The binder covers a broad surface on an endonuclease V domain-containing protein from Rozella allomycis. This surface is made largely of loops and nearby helices, and it offers aromatic side chains, accessible backbone groups and scattered charges.

Target sequence: MSTVIAGFDTSFTSTKSIAAIVILEYPSFKVLYQNYLVYEQSMEYKAGFLGQKECPKYFSLLNSSPIKPDIIFVDGFGLLHPEKYGSATRLGTTVEIPTIGVAKNLMETVVSVSRDDLKSSQENMVYLPSSSTNEILGVAWRNPPKFSKYIYISIGWGLLLEECIDWTRKCCIHRIPEPIRLADLYSRSIAREIEA

The starting design is an 89-residue minibinder: QLPPLPPLSDDDENDAGWDKLSPIEKEAYRAFRELAEAGEDSDPDDLTPEQRDGIIYVLADDPDAVYVLARIAGVSPRYIDEYLRALAQ

Predicted complex (target, then binder):
């Protein structure tokens, strides 16, 4: 019994961006498929809807994949976002596949838990209420002693928060979930090849 | 530790790209500008919470804003991306 998991990330050259998809098998973490798109950004870029540009690129990468994932990881946010509509939520609602946002940093004004509270916390998991509504938007989670820095997990689409937490923990061989980590490495390797 | 920032234009807010930035993206640029003006005396703790959130938003959720910031600042998108990543550490 295996689960097919996709990860997305974007990297840059001096003039271009590279969006990448990596598709893994869980629990083996075998790479089943990977691909990328290269493009230039223009000044016709629409403010306030920037995730829509990422969403079309990731949507296109997903559509050209011969393999459909069961779960998607996005390096970024779901509900842990000023409008509760981060790039993971934008993608998940578009493709209607369960999607998880995982980020290495927290937008501190979005939640009522302060940076200092997290820095001094002895808890490995801290729930993050919205600063405006008190709704739980996600969690800060860490896995000491191996990884002492928090990562920030939020629902993208189609999952309960606890399911997002469980899948993220299952995929963290390293601090960052493997689908995101490998997509990051892949997009960066392509960026280096193009720049050379 | 952090790479030196290039000189910034006095006319940054007159750039056509400025009006296309959302409020949080403008905060990212203000953070970048504040640190550039401070030079070697720069301290990320001197940024407002909104400015720090702008950096994080661009890095985590809005990588396309990297191009607009790069154009306004007169540097490559890769430089902006790497600089903001160092600040978010």
């Amino acid at each position: 019994m295996s689960t097919v998991i996709a990860g997305f990330d974007t990297s840059f050259t001096s003039t271009k961006s590279i969006a990448a998809i990596v598709i893994l098998e869980y629990p083996s973490f075998k790479v089943l498929y990977q691909n990328y798109l290269v493009y230039e950004q223009s000044m016709e870029y629409k403010a306030g809807f920037l995730g829509q540009k990422e969403c079309p690129k990731y949507f296109s990468l997903l559509n050209s994949s011969p393999i459909k994932p069961d779960i998607i990881f996005v390096d970024g946010f779901g509900l842990l976002h000023p409008e509760k509509y981060g790039s993971a939520t934008r993608l998940g609602t578009t493709v209607e596949i369960p999607t998880i946002g995982v980020a290495k940093n927290l937008m501190e004004t979005v939640v009522s838990v302060s940076r200092d509270d997290l820095k001094s916390s002895q808890e490995n998991m801290v729930y993050l209420p919205s600063s405006s509504t008190n709704e739980i938007l996600g969690v800060a989670w860490r896995n000491p002693p191996k990884f002492s820095k928090y990562i920030y997990i939020s629902i993208g689409w189609g999952l309960l928060l606890e399911e997002c937490i469980d899948w993220t923990r299952k995929c963290c061989i390293h601090r960052i979930p493997e689908p995101i980590r490998l997509a990051d490495l892949y997009s960066r390797s392509i960026a280096r090849e193009i720049e050379a | 530790q952090l790479p030196p920032l290039p000189p910034l234009s006095d006319d940054d807010e007159n750039d056509a790209g400025w009006d296309k930035l959302s409020p949080i993206e403008k905060e990212a640029y203000r953070a970048f500008r504040e640190l550039a003006e401070a030079g070697e005396d720069s301290d990320p703790d001197d940024l407002t919470p909104e400015q720090r959130d702008g950096i994080i938003y661009v890095l985590a959720d809005d990588p396309d804003a990297v191009y607009v910031l790069a154009r306004i600042a007169g540097v490559s998108p890769r430089y902006i991306d790497e600089y903001l990543r160092a600040l978010a550490q």

All structures and outcomes here are predicted by computation, and none has been measured. Each variant changes the baseline, meaning the best binder so far.

## Variant 1: Arg52 and Asp64

Changing arginine 52 to lysine and aspartate 64 to methionine is likely a setback for predicted binding. Position 52 loses its salt bridge to target Glu108 and rests against Arg115. Met64 still touches target Gln41 but gives up a hydrogen bond to Tyr39 and a salt bridge to Lys57. Lost polar pairing at either position could be responsible.

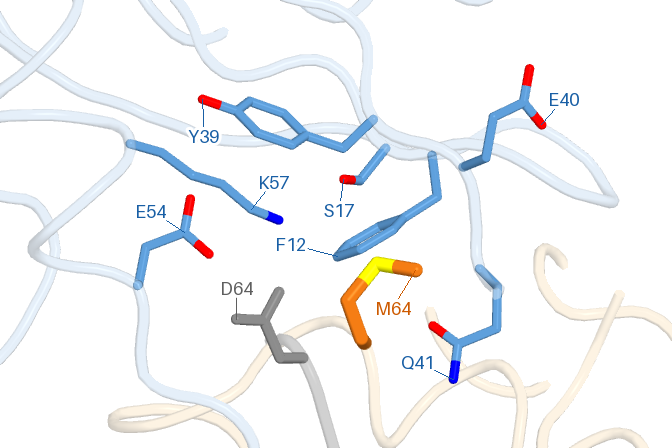
Aspartate 64 to methionine, with the old side chain gray, the new one orange, and target residues including Tyr39, Gln41 and Lys57 blue. Here and below, any dashes link polar atoms that lie close in one sampled model; the text goes by what most predictions agree on, which may be fewer bonds.

## Variant 2: Asp53 and Asp61

What aspartate 53 to glutamine and aspartate 61 to glutamine do, basically, is sharply reduce predicted binding. In the baseline, Asp53 on helix 3 hydrogen-bonds to the target backbone at Glu108 and Thr109, while loop residue Asp61 does so at Phe77 and Ser87. Short carboxylates suit backbone amides, and the longer, neutral glutamine may fit poorly. The variant has no reliable pose in which to check this.

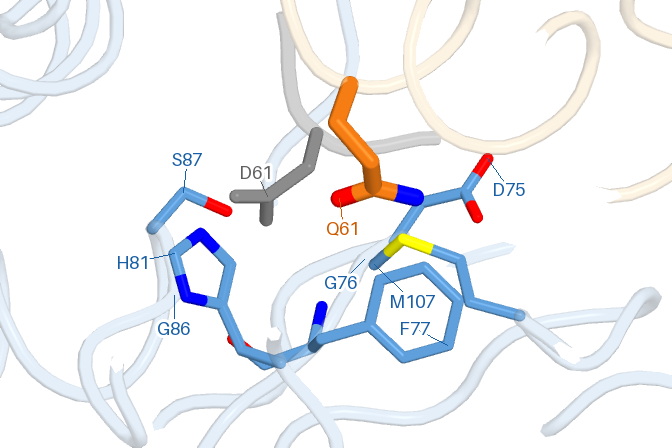
Aspartate 61 to glutamine, laid onto the baseline pose near target Phe77, His81 and Ser87.

## Variant 3: Asp53 and Asp64

With aspartate 53 changed to tyrosine and aspartate 64 to leucine, the binder is predicted to bind far worse. Its placement becomes uncertain. Both substitutions put bulkier, more hydrophobic groups where carboxylates make hydrogen bonds, which plausibly leaves polar target atoms without partners.

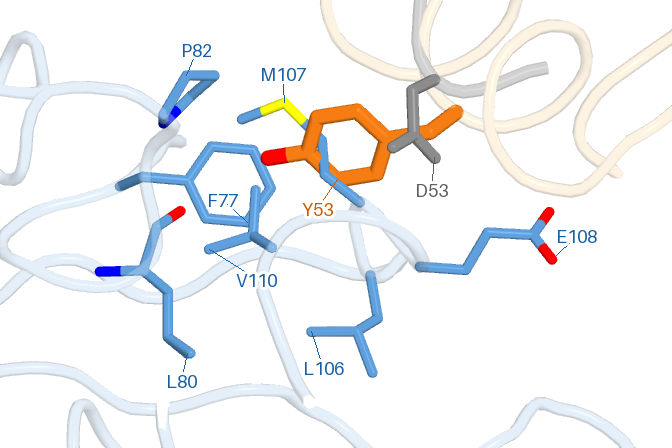
Aspartate 53 to tyrosine, laid onto the baseline pose near target Pro82, Met107 and Glu108.

## Variant 4: Asp53 and Arg78

Changing aspartate 53 to glycine and arginine 78 to phenylalanine is a large predicted setback. No dependable pose emerges. Arg78, on helix 5, only grazes the target, so suspicion falls on position 53. Glycine cannot crowd anything, which suggests that the missing hydrogen bonds matter, although it may also loosen the helix.

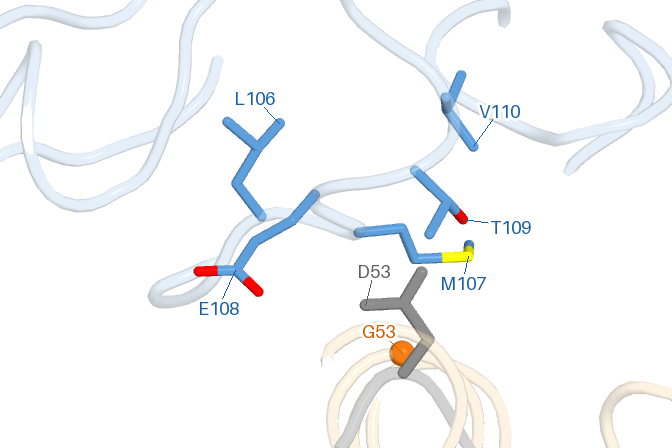
Aspartate 53 to glycine beside target Met107, Glu108 and Thr109.

## Variant 5: Leu21 and Asp53

The effect of leucine 21 to phenylalanine and aspartate 53 to glutamate is a steep fall in predicted binding. The binder cannot be placed reliably. Its loop residue Leu21 has no steady target contact to lose, and glutamate keeps the charge at 53, so the aspartate's exact reach may be what counts.

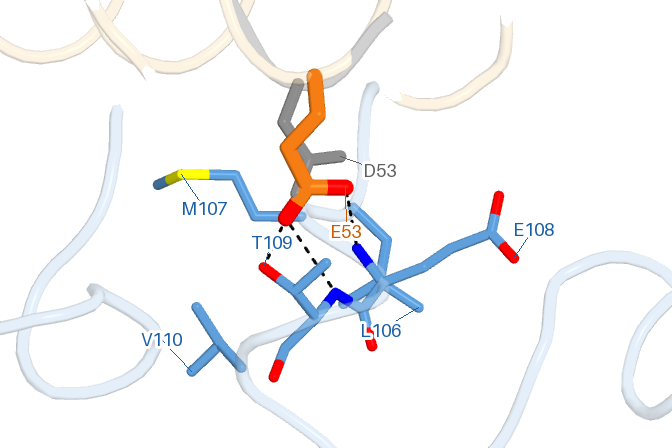
Aspartate 53 to glutamate beside target Leu106 through Val110.

## Variant 6: Arg30 and Ala88

With arginine 30 changed to leucine and alanine 88 to arginine, the binder is expected to bind worse. Position 30 makes no steady contact either way. Arg88, on helix 5, lies against target Lys104 and Asn105, and repulsion from the lysine may outweigh that packing. The pose also shifts, and binder Asp64 loses its salt bridge.

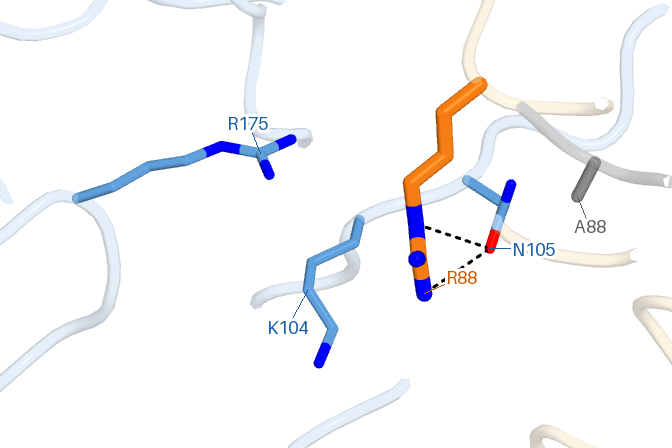
Alanine 88 to arginine near target Lys104 and Asn105, with the old binder laid onto the new pose.

## Variant 7: Glu25 and Asp62

Changing glutamate 25 to threonine and aspartate 62 to tyrosine is likely a wash for predicted binding. Tyr62 finds new packing against target Phe49 and Gln52. Meanwhile Thr25 largely lets go of target Leu50, and binder Asp61 loses its hydrogen bonds to target Ser87. Gains and losses may cancel, and the baseline stays.

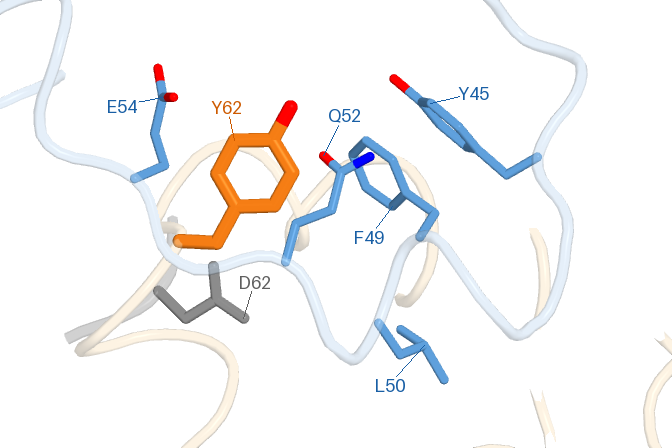
Aspartate 62 to tyrosine near target Phe49 and Gln52.

## Variant 8: Arg52 and Asp53

What arginine 52 to tyrosine and aspartate 53 to glutamate do is greatly weaken predicted binding. There is no trustworthy pose, but tyrosine cannot keep the salt bridge to target Glu108. Glutamate at 53 now fares badly alongside two different substitutions, strengthening the inference that charge alone is insufficient.

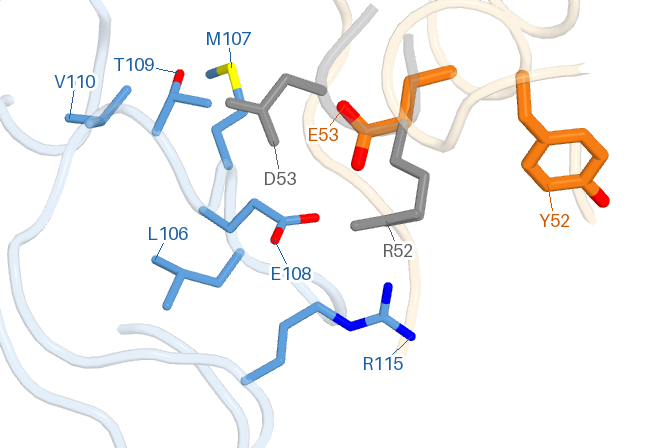
Arginine 52 to tyrosine and aspartate 53 to glutamate, laid onto the baseline pose near target Glu108, Thr109 and Arg115.

## Variant 9: Arg52 and Asp53

With arginine 52 changed to glutamine and aspartate 53 to isoleucine, modelled binding is far worse. The pose is again unresolved. Glutamine lacks the charge to pair with target Glu108, and isoleucine's side chain cannot accept hydrogen bonds, so helix 3 probably loses its polar attachment.

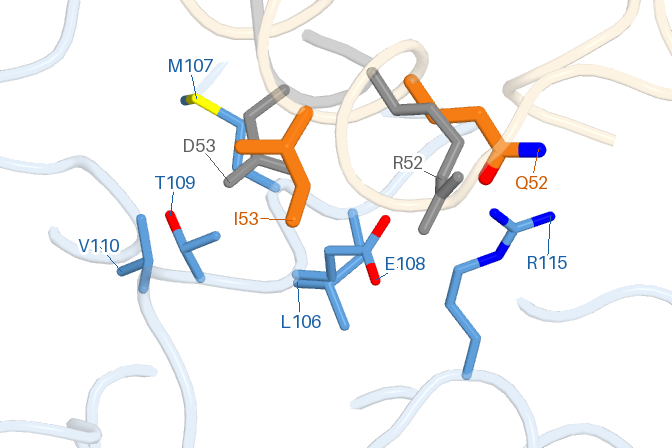
Arginine 52 to glutamine and aspartate 53 to isoleucine, laid onto the baseline pose near target Glu108, Thr109 and Arg115.

## Variant 10: Asp53 and Ala60

Changing aspartate 53 to phenylalanine and alanine 60 to valine is a major predicted setback. Phenylalanine cannot reproduce the aspartate's hydrogen bonds, and valine adds a branch where alanine meets target Phe77. The complex is too uncertain to show what either does.

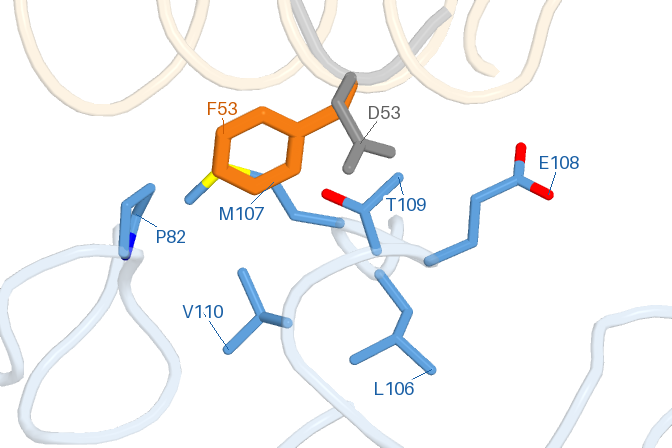
Aspartate 53 to phenylalanine, laid onto the baseline pose near target Met107, Glu108 and Thr109.

## Variant 11: Lys20 and Leu21

Lysine 20 to glutamate and leucine 21 to isoleucine basically leave predicted binding as it was. These positions, in helix 1 and the following loop, have no consistent target contact before or after, which probably explains why even a charge reversal is tolerated. Neither substitution is kept.

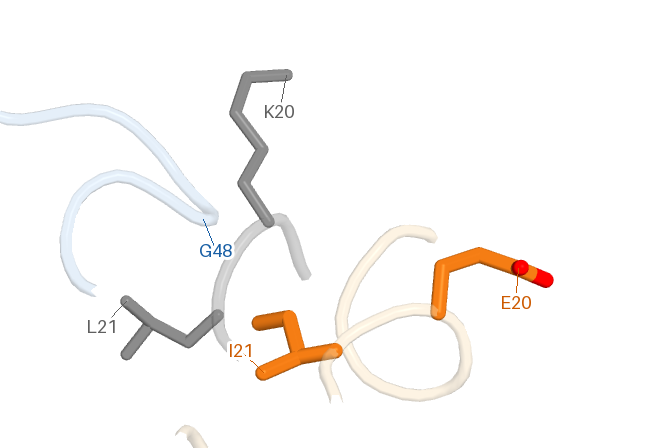
Lysine 20 to glutamate and leucine 21 to isoleucine with target Gly48, the old binder laid onto the new pose.

## Variant 12: Pro49 and Ala65

With proline 49 changed to tyrosine and alanine 65 to arginine, the binder is predicted to bind far worse. In the baseline, Pro49 on helix 3 rests on target Glu108, while Ala65 on helix 4 has no steady contact. Larger side chains might disturb the fold or its docking, but without a reliable pose the contacts do not explain the loss.

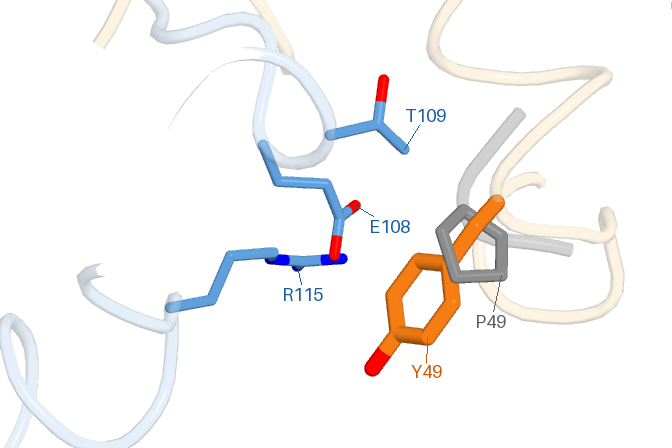
Proline 49 to tyrosine, laid onto the baseline pose near target Glu108, Thr109 and Arg115.

## Variant 13: Leu21 and Asp53

Changing leucine 21 to arginine and aspartate 53 to proline is likely a severe setback for predicted binding. No convincing pose remains. Proline removes the carboxylate that holds the target backbone and may also distort helix 3. The starting design is still the baseline.

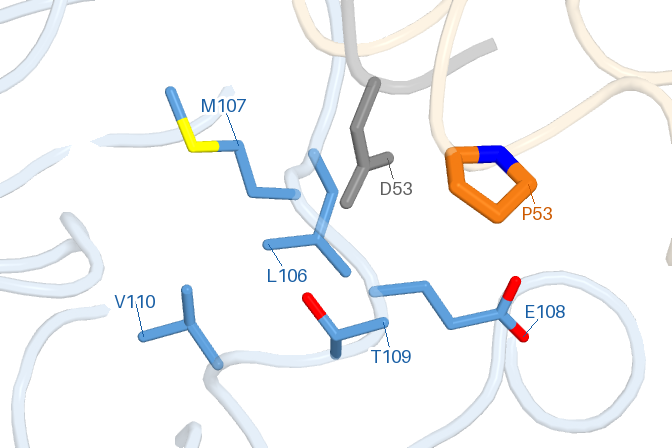
Aspartate 53 to proline beside target Met107, Glu108 and Thr109.

## Variant 14: Ala60 and Asp81

What alanine 60 to aspartate and aspartate 81 to phenylalanine do is boost predicted binding. Asp60 keeps alanine's contact with target Phe77 and adds hydrogen bonds to the backbone of Phe77 and Ser87 and to the serine's side chain. It partly takes over from binder Asp61, which releases target His81 and the Ser87 backbone.

On helix 5, position 81 still meets target Phe12, now with an aromatic ring that should suit this hydrophobic partner better than a charge. Either substitution could drive the gain, and both enter the baseline.

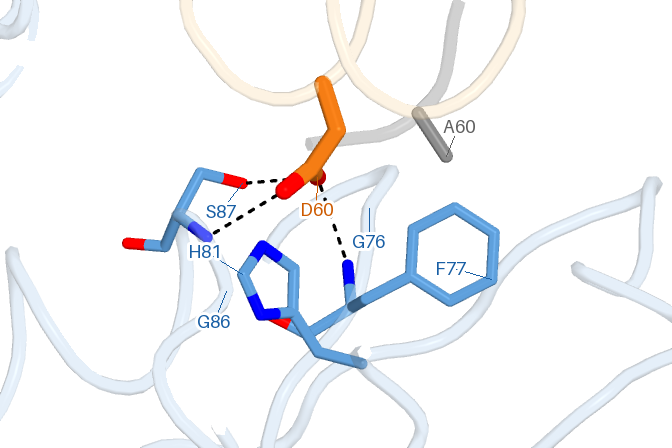
Alanine 60 to aspartate near target Phe77 and Ser87, with the old binder laid onto the new pose.

## Variant 15: Ile56 and Tyr67

With isoleucine 56 changed to alanine and tyrosine 67 to tryptophan, the binder is predicted to bind better. On helix 4, Trp67 retains contact with target Gln41, extends across Thr15 and Lys16, and hydrogen-bonds to Ser17, a good use of indole's broad face and ring NH. Ala56 gives up target Asn105 but keeps Phe77 and Met107.

The pose shifts, and binder Asp45 gains a salt bridge to target Lys119. The larger ring, the smaller residue on helix 3, or both may allow this reseating. Both are carried forward.

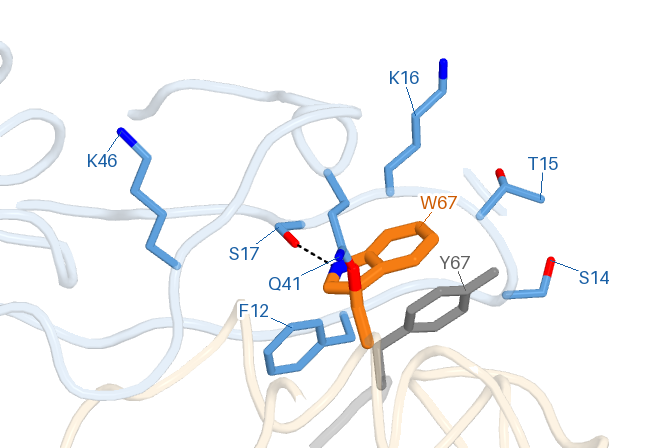
Tyrosine 67 to tryptophan among target Thr15, Lys16, Ser17 and Gln41.

## Variant 16: Asp45 and Asp64

Changing aspartate 45 to glutamate and aspartate 64 to glutamine is a predicted setback. Loop residue 45 keeps its salt bridges to target Arg115 and Lys119. Asp64 only brushes the target in this baseline, whereas Gln64 hydrogen-bonds to target Ser17 and Tyr39 and touches Lys53 and Glu54. Binder Ala56 loses target Phe77, but the contacts offer no clear explanation.

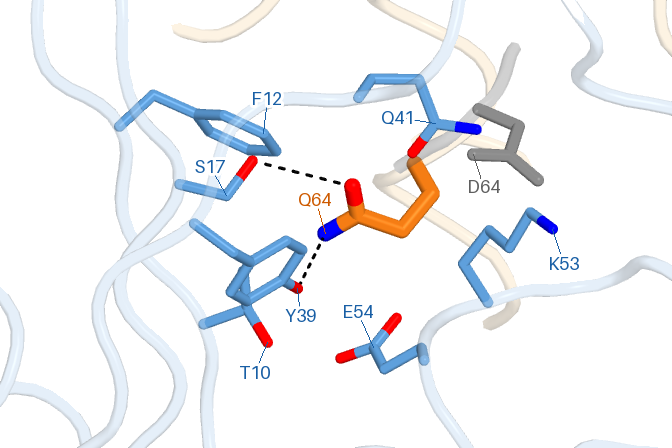
Aspartate 64 to glutamine near target Ser17, Tyr39, Lys53 and Glu54.

## Variant 17: Ile55 and Asp64

The effect of isoleucine 55 to valine and aspartate 64 to glutamine is to reduce predicted binding. Position 55 has no steady target contact in either form. Gln64 makes the same hydrogen bonds as before and also reaches target Phe12. Its presence in both setbacks makes it a suspect despite its added contacts, though it is not tested alone.

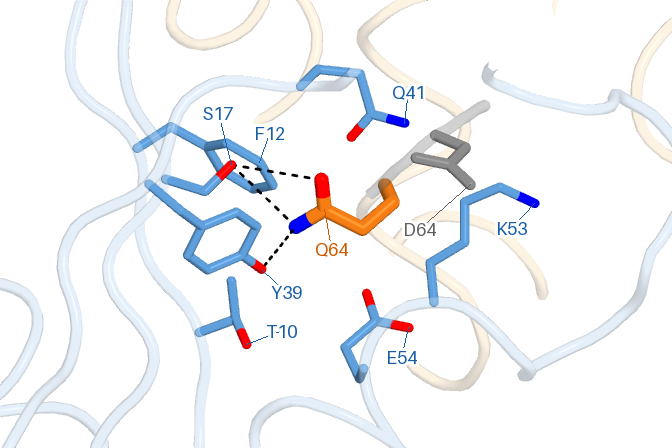
Aspartate 64 to glutamine near target Phe12, Ser17 and Tyr39.

## Variant 18: Asp45 and Asp61

With aspartate 45 changed to glutamate and aspartate 61 to glycine, the binder is expected to bind worse. Asp61 now hydrogen-bonds to target Thr10 and Tyr58 in the baseline, and glycine forfeits this, scarcely reaching the surface. That loss is a plausible cause, although Glu45 could carry a cost even with its salt bridges intact.

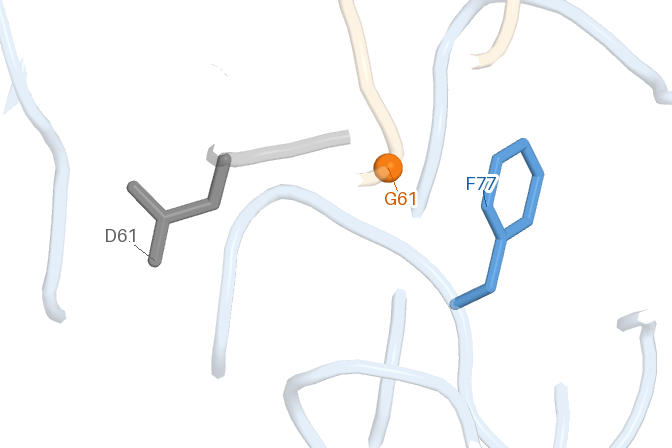
Aspartate 61 to glycine near target Phe77, with the old binder laid onto the new pose.

## What this target wants

The best design is variant 15: QLPPLPPLSDDDENDAGWDKLSPIEKEAYRAFRELAEAGEDSDPDDLTPEQRDGIAYVLDDDPDAVWVLARIAGVSPRYIFEYLRALAQ

It carries isoleucine 56 to alanine, alanine 60 to aspartate, tyrosine 67 to tryptophan and aspartate 81 to phenylalanine. It is predicted to bind far better than the start, with a confidently modelled interface.

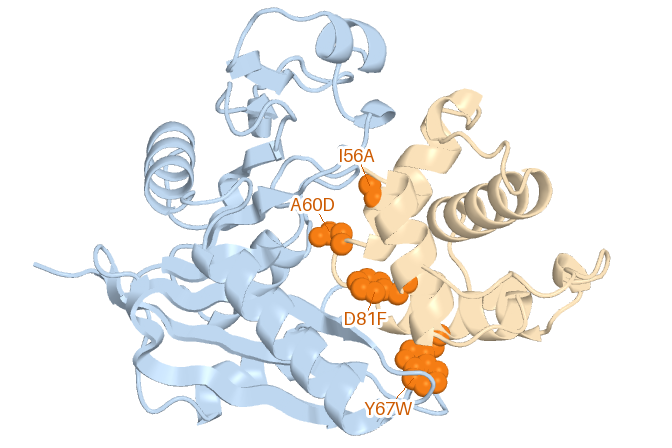
The final complex, with the target pale blue, the binder pale orange, and side chains that differ from the start as orange spheres.

The predictions favor short carboxylates facing the target's backbone. The strongest case is binder Asp53, against target Glu108 and Thr109: every variant replacing it fares far worse, even with glutamate, although each carries a second substitution. The favored design adds Asp60 against target Phe77 and Ser87 and retains Asp61 for nearby hydrogen bonds.

They also favor aromatic side chains at binder positions 67 and 81, around target Phe12 through Ser17, with alanine sufficient at 56, though these gains come from paired substitutions. Complementary charges complete the modelled interface, with binder Arg52 meeting target Glu108 and binder Asp45 meeting target Arg115 and Lys119.

More tentatively, the predictions argue against added positive charge beside target Lys104, bulky residues at binder positions 49 and 65 together, and replacing binder Asp64, even with a side chain that makes more contacts.